A histidine, flanked by an isoleucine and a leucine, sits on a strand in the binding site of this target, an HPr-rel-A system PqqD family protein from Geoalkalibacter. Neighbouring strands, loops and helices complete the surface.

Target sequence: MGKEAVRRWQTTDSLRLRWRCWDNEHIAFNCNSGDIHLLNPIAAEALKSLQRSAFSVDGLVQSISESLNIANDSDLYHNVHQFVLKLARLGLVHPVDDSC

Starting nanobody (VHH): DVQLVESGGGLVQPGGSLRLSCAASGRTISDDIMGWFRQAPGKAREFVVAITPRGLTFDAVSLEGRFTISRDNAKNTVYLQINSLRPEDTAVYYCASRRIKRRGDYRLGLKSEYWGQGTLVTVSS

Backbone model:
């Protein structure tokens, strides 16, 4: 129970994305597979952050709140948490364990 | 229904150039990401290039910019220009499409919806 609350996430090491943005639309394209991800600004910031560093959901929400200048509230947490879980289901992120 | 028909494949010499075409029917492709993939004998199909509705492109880094995609929405057609052909480029080339009209928040893991039957490019030594 408590371990899930502090679980950190990061993109899979082999994930290579190219980003394009126009008309407030964000596209992340996997140039190895041809897979396409259509993202809103919060989702784009979340995924870019996970490419740079490992985050817990709480830490990710705080980072997004600061970067986009939006409220860090329960709605943001829920949206980001569900997004991370969907990324994990698709194999785009994985839990990070410091036990090496 | 939507059909994609590739043409322009054939036998070419190393160092040569070739232009492939992909004619779409059944709907206009103006709101689609269009792409080219290829499959060499005994290998998995791999991504080559793609182009968005607004004309922005993505290409496989390993292909060193030798592959250029373009689109002509008036003709409902996309093209693949292949330059500096190498024997390793021998493959069946497939055109593919994916509509990307956004509805809602975000969408992850979208794959191509429609595929052509392919056109063979052979680069002889």

Numbering runs sequentially along each chain, not by an antibody scheme, and residues belong to the binder unless marked as the target's. All structures and binding effects here are computed and would need confirming by experiment.

At the start, CDR2 lies against target R18, R20 and W22, while CDR3 follows the strand around target H37. Each design is built on the best so far, called the baseline, and compared with it.

What do T52L in CDR2 and R107V in CDR3 do together?

Result: Predicted affinity is lower, and the baseline stays. L52 gains packing against target I27, and V107 keeps the backbone hydrogen bond to target L38, but R98 loses contact with target I36. Neither change can be blamed alone.

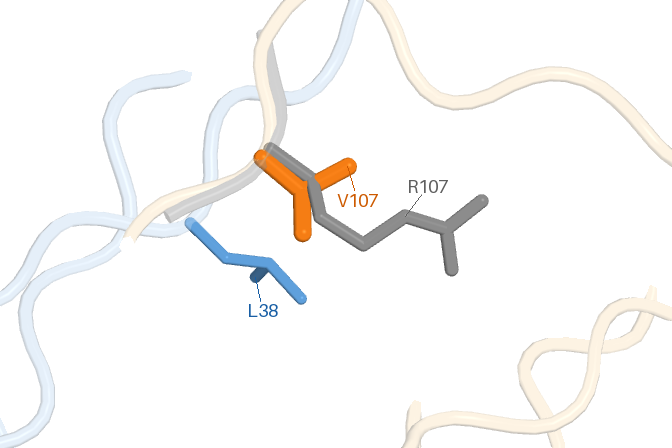
R107V beside target L38, with the old side chain gray, the new one orange and target residues blue. Here and below, any dashes link polar atoms that lie close in one sampled model; only those that persist from model to model count as bonds in the text.

How does CDR3 respond to D105L with L108G?

Result: Predicted affinity is higher, making this the baseline. Where D105 only grazed target N40, L105 forms a backbone hydrogen bond with it and packs against target I42, A43, N79, V80 and F83. This largely nonpolar helical patch plausibly suits leucine better than a charged aspartate. G108 trades leucine's packing for a backbone bond to target L38, and the pose shifts, so the credit cannot be divided.

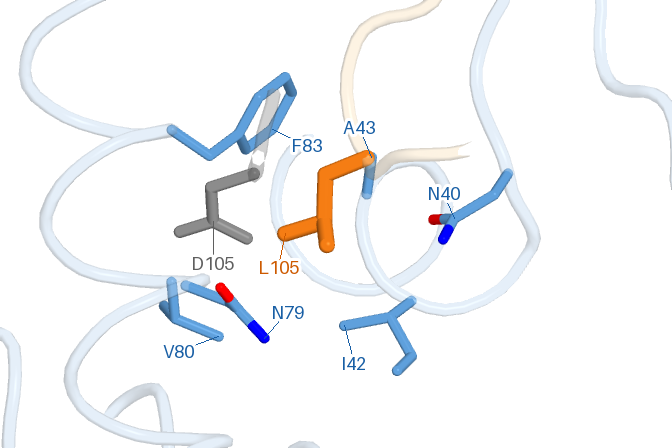
D105L among target N40, I42, A43, N79, V80 and F83, with the old binder laid onto the new pose.

What comes of I33L in CDR1?

Result: The design has higher predicted affinity, and L33 is carried forward. Both isomers merely brush target I36. T52 gains packing against target E25, but the contacts offer no clear explanation.

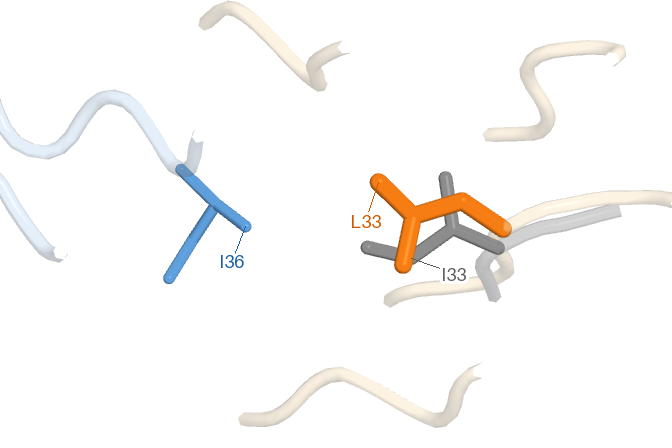
I33L near target I36.

And D32Y, next door in CDR1?

Result: Predicted affinity is about the same, so the baseline keeps D32. Neither aspartate nor tyrosine makes a lasting contact with the target.

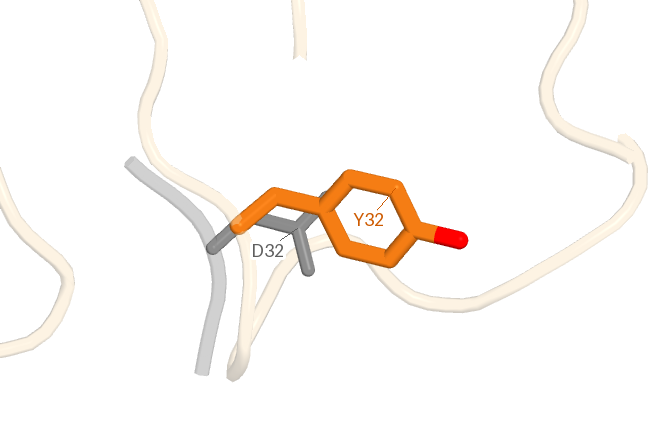
D32Y, with no target residue close enough to draw.

What is the effect of G109E in CDR3?

Result: Predicted affinity is essentially unchanged, and G109 stays. Glycine skims target I36 and H37, whereas glutamate rests against that histidine, an added contact with no evident net benefit.

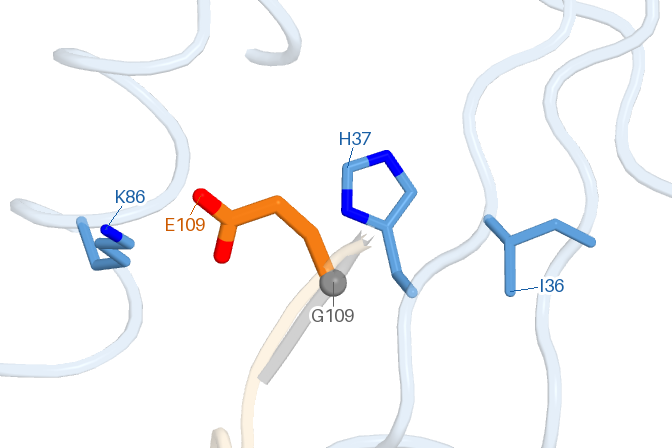
G109E with target I36, H37 and K86.

How does T57S in CDR2 fare with L110A in CDR3?

Result: The pair gives lower predicted affinity and is set aside. Both smaller residues keep their backbone bonds, S57 to target R20 and A110 to target I36. Packing is lost elsewhere, including F58 against target I36 and K111 against target D35, which suggests a looser fit.

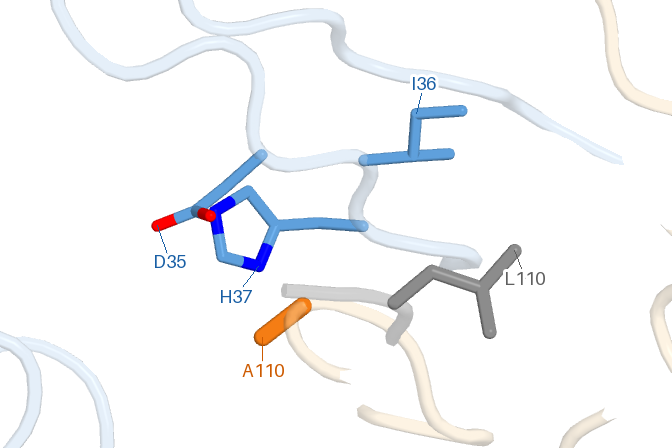
L110A beside target D35, I36 and H37.

What about R54T in CDR2 with L110I?

Result: Affinity is predicted to be lower, so neither is kept. T54 adds a hydrogen bond to target E25, and I110 retains the backbone bond to target I36. T52 loses its packing against target E25, but the contacts do not clearly account for the decline.

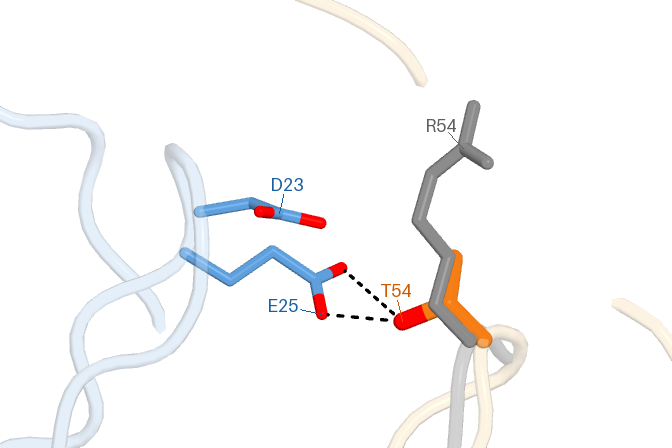
R54T near target D23 and E25.

What happens when CDR2 takes T52I and F58W?

Result: Predicted affinity is far lower, and the baseline stands. Isoleucine lacks threonine's hydroxyl, and position 52 loses its hydrogen bond to target E25 along with its close packing. W58 still meets target R18, R20, I27 and F29 but no longer reaches target I36. The missing polar bond, the larger ring or both may be responsible.

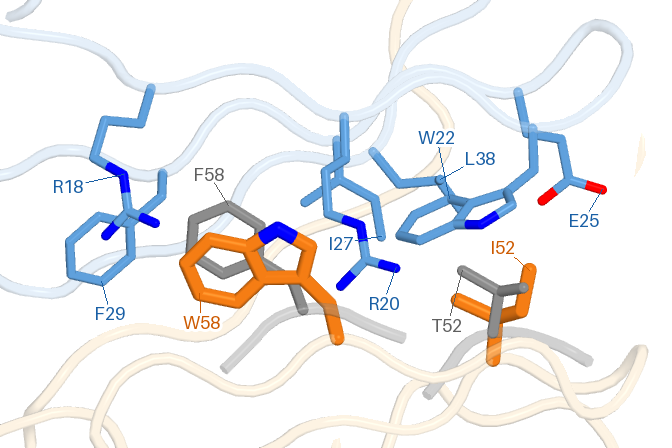
F58W and T52I among target R18, R20, W22, E25, I27, F29 and L38.

Where do L105Q and L110F in CDR3 lead?

Result: They lead to much lower predicted affinity and are dropped. Q105 still touches target N40 but loses the backbone bond and the helical patch, as might be expected of a polar amide facing nonpolar side chains. F110 lies against target I36 without leucine's backbone bond to it.

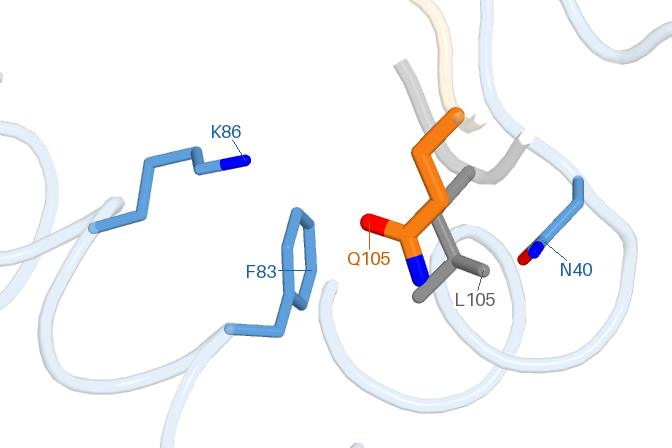
L105Q with target N40, F83 and K86, with the old binder laid onto the new pose.

What does L110R do on its own?

Result: With this single change, predicted affinity is far lower, so L110 stays. The backbone bond to target I36 disappears, leaving only glancing contacts with target D35, I36, H37 and L90. A long, charged side chain seems to keep the backbone from settling against the strand.

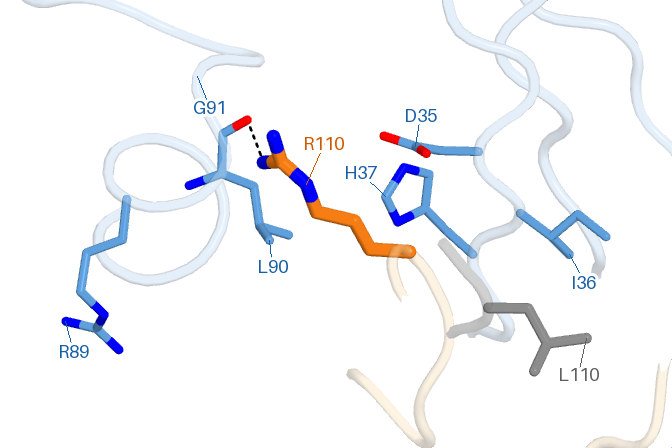
L110R near target D35, I36, H37 and L90.

What if D32Y is paired with I100V in CDR3?

Result: Predicted affinity is higher, and both changes enter the baseline. Y32 still has no lasting contact, and V100 meets target L38 as isoleucine did. Elsewhere, T57 gains a hydrogen bond to target R20, while R107 loses a salt bridge to target E25. Since D32Y alone was neutral, the smaller valine or the combination probably matters, though the contacts leave the reason unclear.

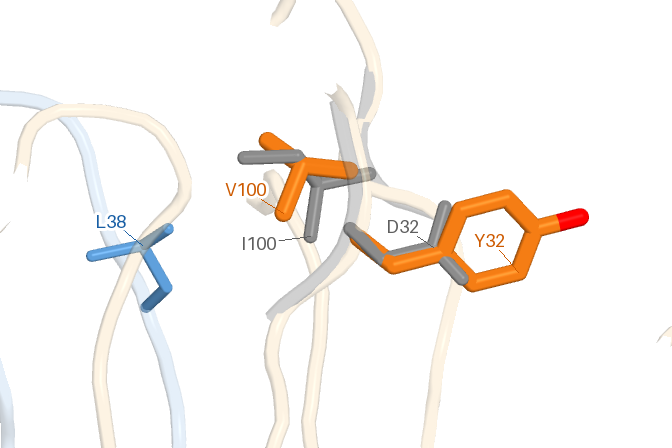
I100V and D32Y, with target L38.

How does the design fare with Y106V in CDR3?

Result: Its predicted affinity is much lower, and tyrosine stays. Y106 hydrogen-bonds to target H37 and packs against target H37, L39, F83, K86 and L90. Valine reaches only target L39 and F83, apparently too short to span this surface, and it has no hydroxyl to offer.

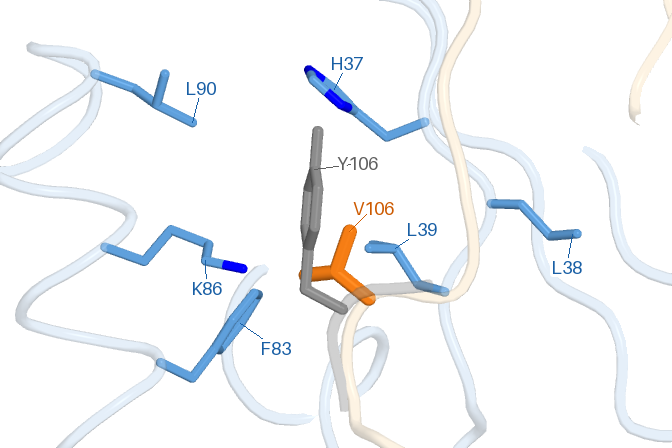
Y106V among target H37, L39, F83, K86 and L90.

What follows from two aromatic changes in CDR3, R107Y and S112F?

Result: Far lower predicted affinity follows, and neither is retained. Y107 preserves arginine's backbone bond and packing with target L38. F112 exchanges serine's hydrogen bond with target D35 for packing against target I36, and T57 loses a bond to target R20. These lost bonds may contribute, but neither change is isolated.

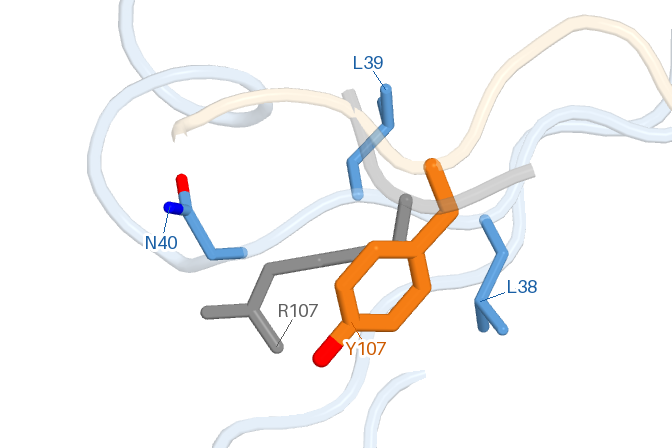
R107Y beside target L38, L39 and N40.

And G104V together with L110A, both in CDR3?

Result: Predicted affinity is much lower, leaving the baseline as it is. In the baseline, G104 and L110 make backbone bonds to target N40 and I36, respectively. The variant cannot be placed reliably on the target, so its contacts are unknown. Valine might crowd or stiffen the loop, but that is conjecture.

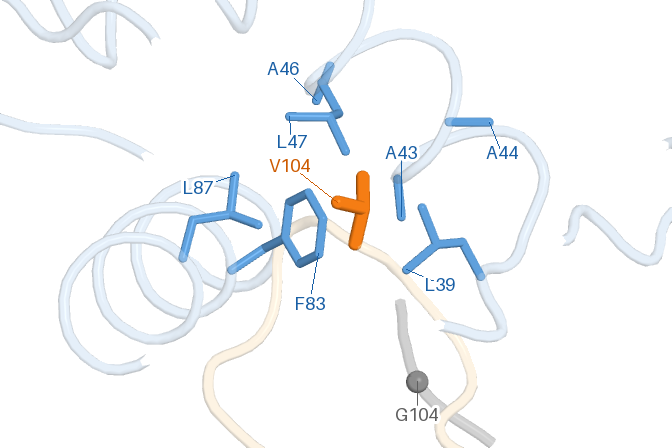
G104V laid onto the earlier design's pose, with target residues including L39, A43, F83 and L87.

What do Y106H and G108A do within CDR3?

Result: Together they give lower predicted affinity and are not adopted. H106 keeps the hydrogen bond to target H37 and most of tyrosine's packing, but misses target L90. A108 keeps the backbone bond to target L38. The shorter ring or the added methyl group could explain the cost.

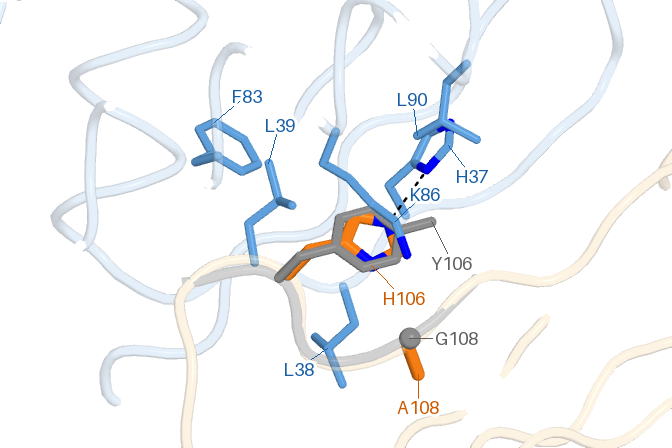
Y106H and G108A with target H37, L38, L39, F83, K86 and L90.

How about G108M alone?

Result: Affinity is predicted to be far lower, so glycine remains. The backbone bond at 108 moves from target L38 to target I36, Y106 bonds to target L38 instead, and L105 loses its bond to target N40. The added bulk appears to shift how CDR3 lines up with the strand.

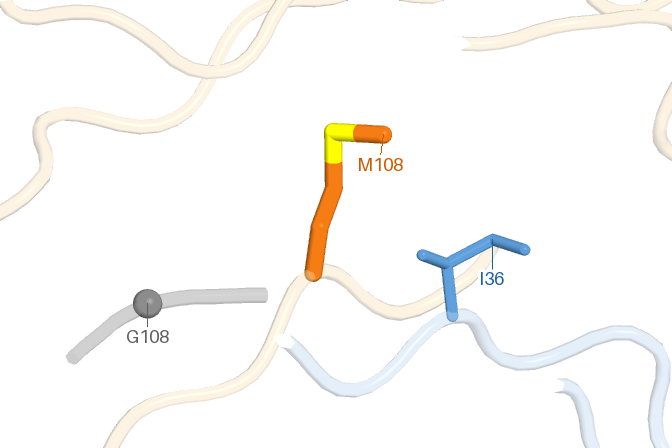
G108M beside target I36, with the old binder laid onto the new pose.

What does L56I do in CDR2?

Result: Predicted affinity is lower, and L56 is kept. Isoleucine still touches target R20, W22 and E25 but loses target I27, while T57 gives up a hydrogen bond to target R20. Branching nearer the backbone seems to fit these strands less well.

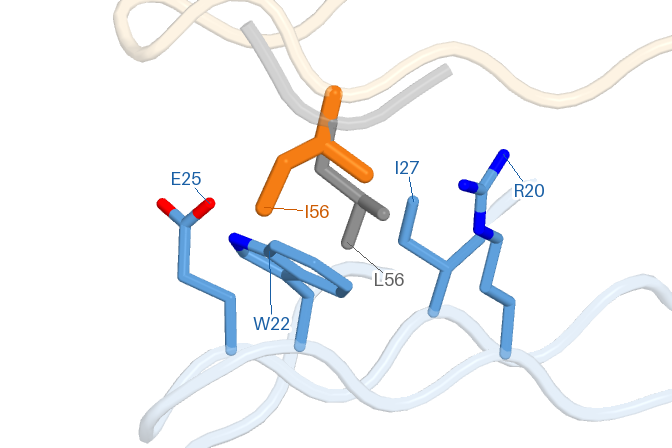
L56I among target R20, W22, E25 and I27.

The best design overall carries D32Y, I33L, I100V, D105L and L108G. Its predicted affinity is far higher than the starting nanobody's, and its interface is modelled with confidence.

Final sequence: DVQLVESGGGLVQPGGSLRLSCAASGRTISDYLMGWFRQAPGKAREFVVAITPRGLTFDAVSLEGRFTISRDNAKNTVYLQINSLRPEDTAVYYCASRRVKRRGLYRGGLKSEYWGQGTLVTVSS

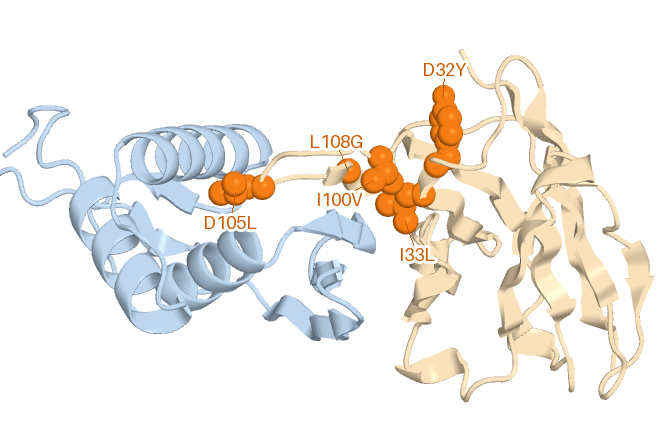
The whole final complex, with the target pale blue, the binder pale orange and side chains that differ from the start as orange spheres.

What, then, does this target want from a binder? The predictions favor a CDR3 whose backbone hydrogen-bonds along target I36, L38 and N40, with glycine at 108 and leucine at 110. Two side chains anchor that loop: a nonpolar leucine at 105 against target I42, A43, V80 and F83, and a tyrosine at 106 that bonds to target H37 and reaches target L90. In CDR2, they favor leucine at 56 across the target's strands. Paired changes also point, less directly, to a hydroxyl-bearing T52 for target E25, an aromatic F58, and the small V100, G104 and S112.

The predictions disfavor a short side chain at 106, bulk at 108, arginine at 110 and, in the combinations tried, a polar residue at 105. An extra contact is no guarantee of higher predicted affinity, especially when it comes at the expense of a backbone hydrogen bond.